# Side-chain swaps in a minibinder against a Selenomonadaceae head-tail adaptor protein

Target, the head-tail adaptor protein: MIVTSRMRHRINLRKPEDTMDDIHGYETSYTTVQTVWAEFLKPGFVSKTILGDAAAVEVTQGMRIRATTIGKGWRVSEGEHEYDVLHVDDTTPGEMILTTTEVHS

Starting minibinder: MSERSEKFLIELFYSLLPSAKKIPGGPQYEASLSFEKDGRKISIEMQALLKDGEIKDLEFLVLDNGEVIESDEEIEKYLPIIEDYFRKNQ

Backbone model:
Amino acid sequence: MIVTSRMRHRINLRKPEDTMDDIHGYETSYTTVQTVWAEFLKPGFVSKTILGDAAAVEVTQGMRIRATTIGKGWRVSEGEHEYDVLHVDDTTPGEMILTTTEVHS
Amino acid sequence: MSERSEKFLIELFYSLLPSAKKIPGGPQYEASLSFEKDGRKISIEMQALLKDGEIKDLEFLVLDNGEVIESDEEIEKYLPIIEDYFRKNQ
């Protein structure tokens, strides 16, 4: 039996939904389908190529959650912060680790 | 976290089990306790995995006026307060 308090963030899992507007074409909106507890991990980094071989580093936020329905392209929100899900590692039974990057509007 | 605090949290969850709800999309159950002390709302939210009526995994959050307490050191200060309320209201 394990008693822990490590999942100290409450995050909304937001499913992408594409809609077709007769005038403007496709738009993606996001609907909160579940609120879960998450452990925020140490910041990570991903490299991005900008205009060929120039390297830029983007800070990622790792989030450990219990296994559920979520995938690449979903968003996660906590308060006023919103994150794009870049990758889901579901190799450990019962849990998932999300690699996310914050969205700024 | 001390063995005393762990035993208390397990006992607390069992006491709340009749009002516990299964969380959407998961096998865990959740229950909470809230009360006022010194003009502040203190809450504990718990999520537990049960197997054959036995708690296998218990995760908890402590909140003060709706804000999650994020440091281990501060959480340890709230647990005795929550236990005192629980014991006095049984």

All structures and binding changes here were computed by a model that predicts and assesses the interface; none was measured.

## The third strand and surrounding positions

Trial 1 made the swaps D57E/L61W in the starting binder, the initial reference, and predicted affinity stayed about the same. Binder L61 had rested against target R8, R10 and W37. In a shifted pose, the tryptophan met target S5, M7 and W37 and hydrogen-bonded to the M7 backbone, apparently an even trade. Binder position 57 stayed peripheral, and neither swap was kept.

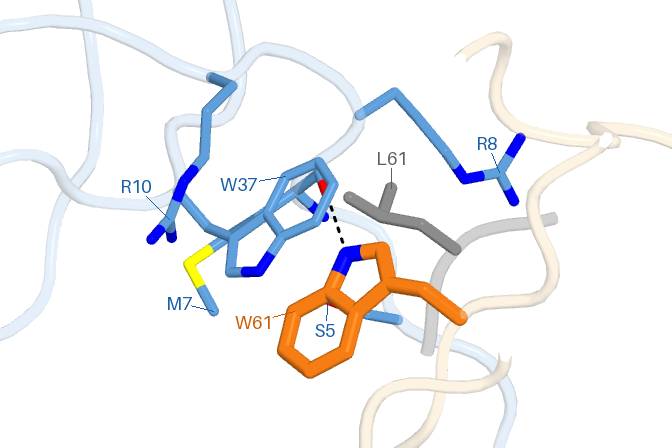
L61W near target S5, M7, R8, R10 and W37, with the old side chain gray, the new one orange and target residues blue. In every panel, a dashed line is a polar contact in that particular model; the discussion ignores those that don't recur across predictions.

Trial 2, E70W, also left predicted affinity essentially unchanged. This binder loop position kept its backbone hydrogen bond to target R8 and added packing against R8 and H9, while binder L61 lost target R10. The starting design remained the reference.

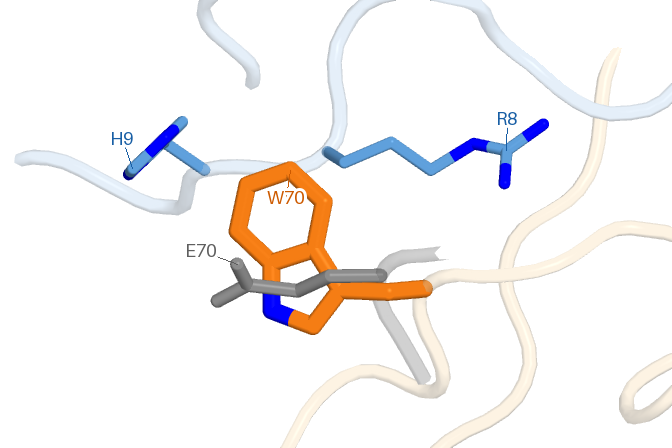
E70W beside target R8 and H9.

In trial 3, E6F/M46Y was predicted to weaken binding. Binder E6, in the first helix, had leaned on target V3, while M46, in the second strand, only grazed target W37. The variant could not be placed reliably, leaving the cause unclear.

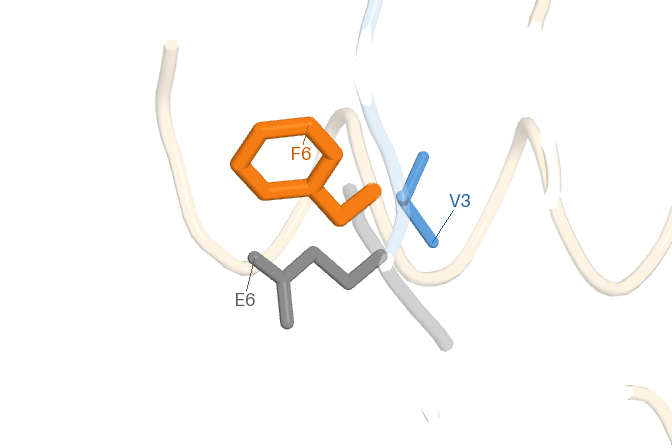
E6F beside target V3.

Trial 4, Q28W/E70W, was expected to be a stronger binder and became the reference. Binder W28 lay against target R66, as the glutamine had, and W70 again met target R8 and H9. The pose shifted, moving binder M1 and E6 from target V3 to I2. Since E70W alone had been neutral, Q28W seemed to make the difference, by itself or with W70, perhaps because an indole offers arginine a broad aromatic face.

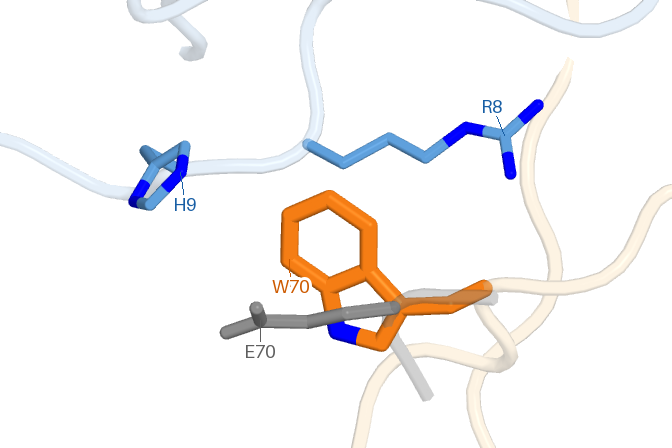
E70W with target R8 and H9.

With E6K/Q47K/W70Q in trial 5, predicted affinity decreased sharply. In the reference, binder E6 touched target I2, Q47 hydrogen-bonded to target R66, and W70 covered target R8 and H9. No dependable pose emerged. Two new lysines may have suited this arginine-rich surface poorly, but the swaps were not tested separately.

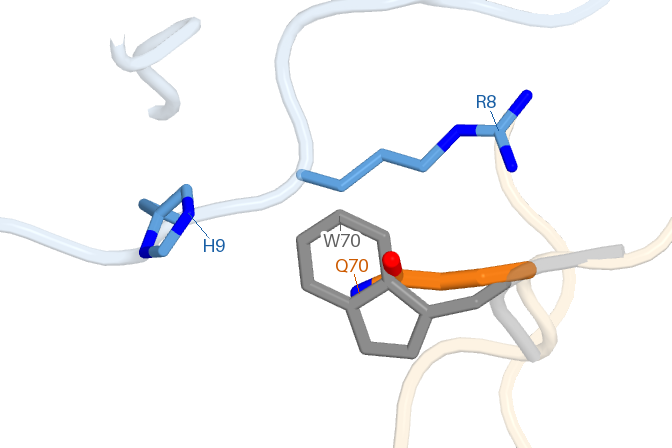
W70Q, overlaid on the reference pose, with target R8 and H9.

## Around target T4 and S5

Trial 6, E76F, was predicted to strengthen binding and was carried into the reference. The glutamate, in the binder's second helix, had made no consistent target contact, whereas the phenylalanine settled against target T4, plausibly covering its methyl group. Elsewhere, binder E45 gained a salt bridge to target R10 and a hydrogen bond to target W37, so some of the benefit may have been indirect.

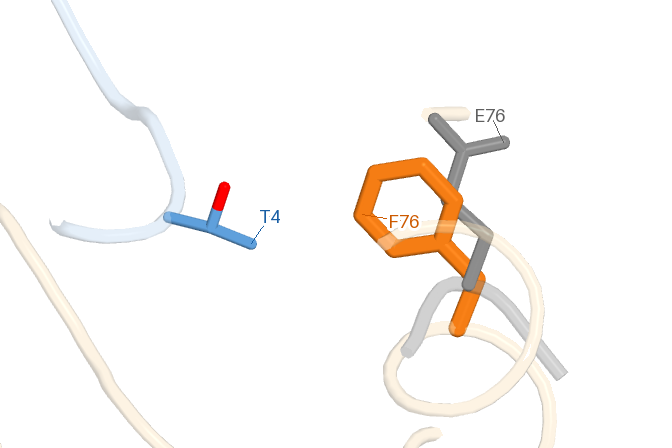
E76F beside target T4.

Trial 7, E59K, was expected to reduce affinity greatly. From the third strand, binder E59 had touched target V3, hydrogen-bonded to S5 and formed a salt bridge with R66. The lysine variant had no trustworthy pose, but the charge reversal probably replaced attraction to that arginine with repulsion.

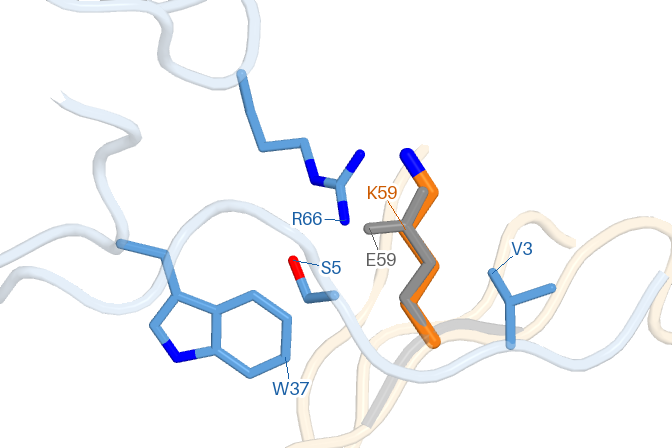
E59K, overlaid on the reference pose, with target V3, S5, W37 and R66.

L61W/S71D, in trial 8, made little difference to predicted affinity and was set aside. Binder W61 exchanged contact with target R8 for a hydrogen bond to the M7 backbone, while position 71 only brushed target R8 before and after. Binder L63 and V68 gained contact with target W37, and binder E45 lost its salt bridge.

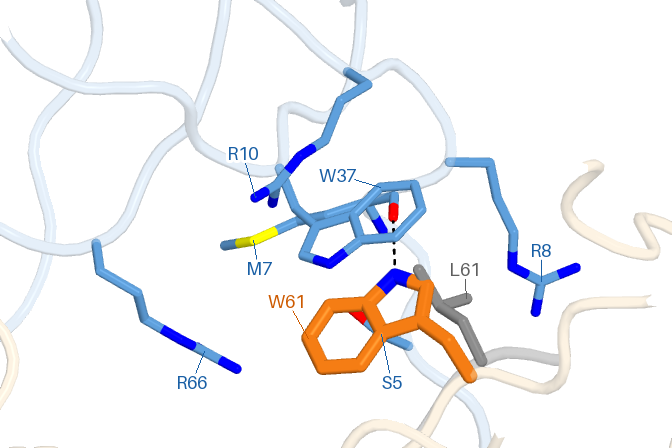
L61W among target S5, M7, R8, R10, W37 and R66.

Trial 9, L61F/D72W, was expected to be a far weaker binder. Binder D72 had hydrogen-bonded to target T4 and paired with the charge of R8, a combination tryptophan cannot reproduce. The variant's placement was uncertain, but position 61 had already tolerated a large ring, making the lost aspartate the likelier cause.

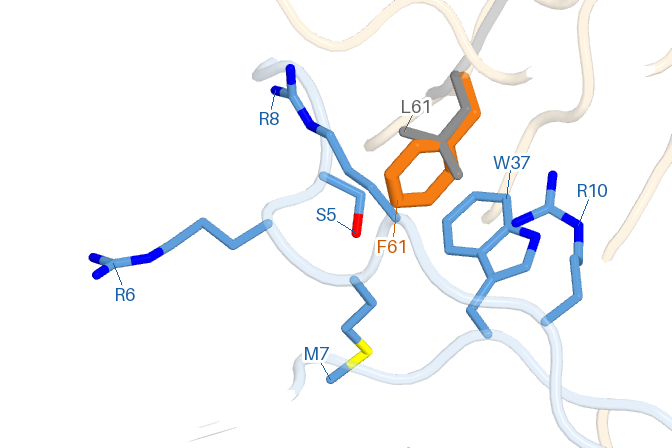
L61F, overlaid on the reference pose, with target S5, R6, M7, R8, R10 and W37.

## The sheet facing target W37 and the N-terminal strand

Predicted affinity decreased steeply with E45D/W70T in trial 10. Binder D45, one carbon shorter than glutamate, still touched target W37 but lost the hydrogen bond to it and the salt bridge to R10. Binder T70 kept the backbone bond to target R8 without the ring's packing against R8 and H9. Either swap could have contributed.

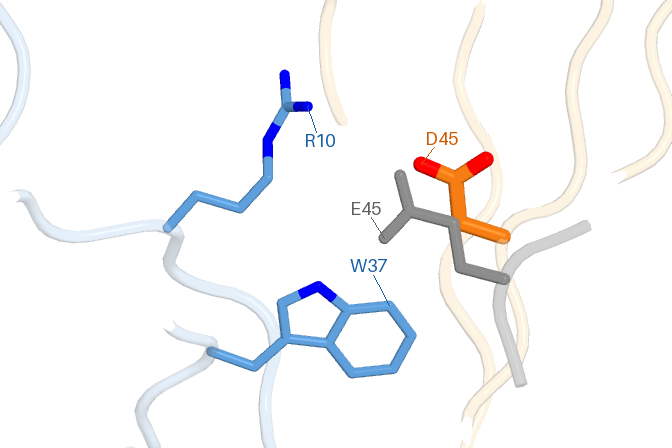
E45D beside target R10 and W37.

Trial 11 tested D57E alone, with no appreciable change in predicted affinity. Both acids merely skimmed target M1, so the extra length apparently found nothing useful to reach. The reference stood.

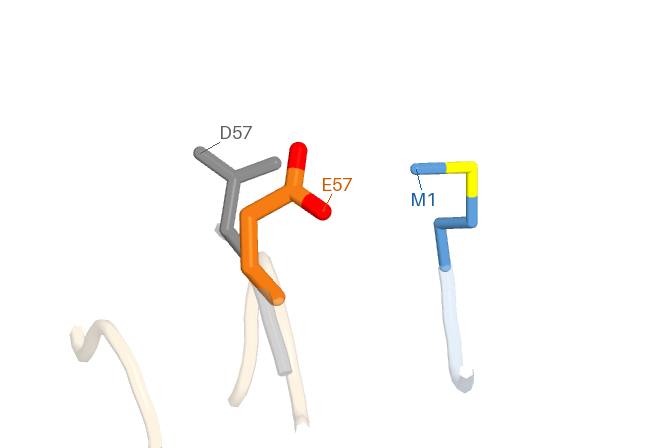
D57E beside target M1.

In trial 12, E45L/F60D/I75L was predicted to weaken binding severely. Binder F60 had lain across target I2, V3 and T4, with backbone hydrogen bonds to V3 and S5. Aspartate offers little nonpolar surface and is a poor strand former, so it may have disrupted that pairing. Leucine also could not supply the polar bonds of binder E45, while I75L altered a contact with target T4. Without a reliable pose, these explanations stayed tentative.

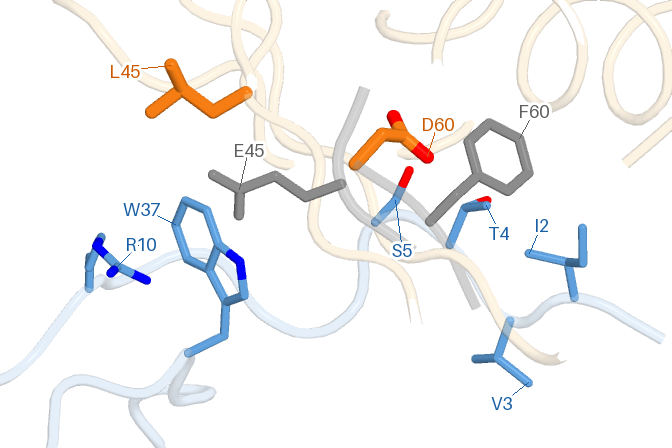
F60D and E45L with target I2, V3, T4, S5, R10 and W37.

Trial 13, E45D/D72N, was expected to reduce affinity markedly. This time binder D45 held the salt bridge to target R10 but again lost the hydrogen bond to W37. Binder N72 let go of target T4 and made only a hydrogen bond to R8 in place of a salt bridge. Though both swaps looked conservative, reach at 45, charge at 72 or both seemed to matter.

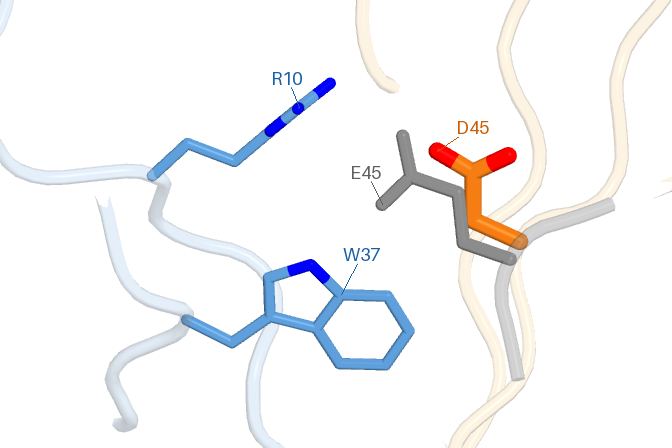
E45D with target R10 and W37.

For E45D/Q47M/D72V in trial 14, predicted affinity again decreased heavily. Besides the shortening of binder E45, nonpolar side chains replaced Q47, which had bonded to target R66, and D72, which had bonded to target T4 and R8. Losing those polar links was a plausible cause, although the complex could not be modelled with confidence.

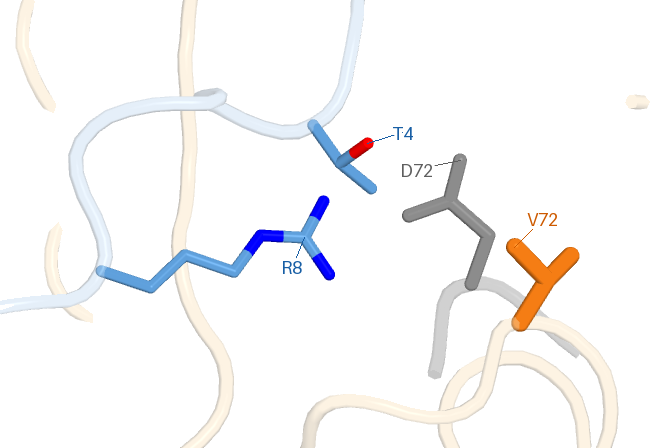
D72V, overlaid on the reference pose, with target T4 and R8.

## The loop and strand near target R66

Trial 15, G25I/E59D, was expected to be a much weaker binder. Binder I25 added packing against target R66, A67 and T68, but neighbouring P24 lost its contacts with target Q34 and T68. Binder D59 kept the salt bridge to target R66 while its hydrogen bond moved from S5 to T4. The loop may have needed glycine's flexibility, or position 59 glutamate's length.

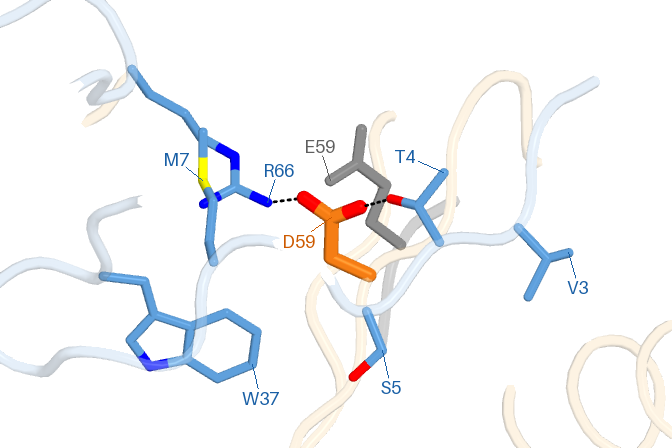
E59D among target V3, T4, S5, M7, W37 and R66.

Trial 16, I23L/K56I/L61W, was expected to enhance affinity and became the reference. Binder L23 rested against target R66, which isoleucine had scarcely reached, and binder G25 gained a backbone hydrogen bond with target A67. Binder I56 preserved the backbone pairing with target M1, with a side chain that favors strands and carries no positive charge. Binder W61 again bonded to the target M7 backbone. L61W had appeared in two neutral variants, so the gain probably required at least one of the other swaps.

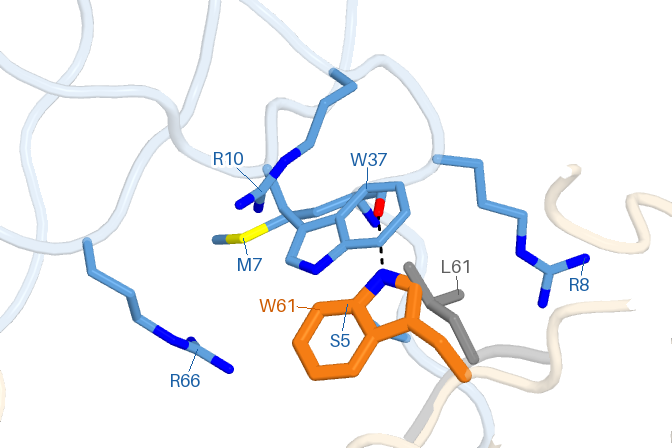
L61W with target S5, M7, R8, R10, W37 and R66.

## The whole interface

The best design carried I23L/Q28W/K56I/L61W/E70W/E76F. It was expected to be a far stronger binder than the start, and its interface was modelled confidently.

Final sequence: MSERSEKFLIELFYSLLPSAKKLPGGPWYEASLSFEKDGRKISIEMQALLKDGEIIDLEFWVLDNGEVIWSDEEIFKYLPIIEDYFRKNQ

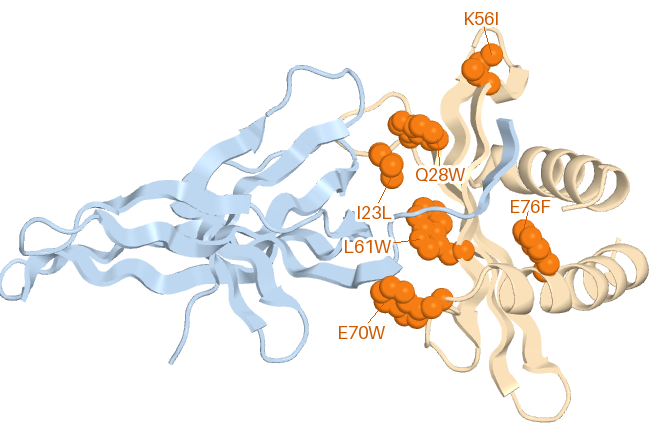
The final complex, with the target pale blue, the binder pale orange and side chains that differ from the start as orange spheres.

The predictions favored a binder strand that paired with target M1, V3 and S5 through the backbones of positions 56, 58 and 60, while binder L9, I10, L58 and F60 covered target I2. Around it they favored large hydrophobic side chains: binder F76 against target T4, and L23 and W28 against target R66. Binder W61 and W70 fitted near target W37 and R8 respectively, though neither showed a benefit of its own.

The preferred polar residues were binder E59 for target S5 and R66, D72 for target T4 and R8, E45 for target W37, and Q47 for target R66. The salt bridge to target R10 appeared dispensable, since the final design lacked it. The clearest thing to avoid was lysine at binder position 59. On the less direct evidence of combined swaps, the predictions also disfavored shortening binder E45 or E59, removing the charge of D72, and replacing F60 with an acid.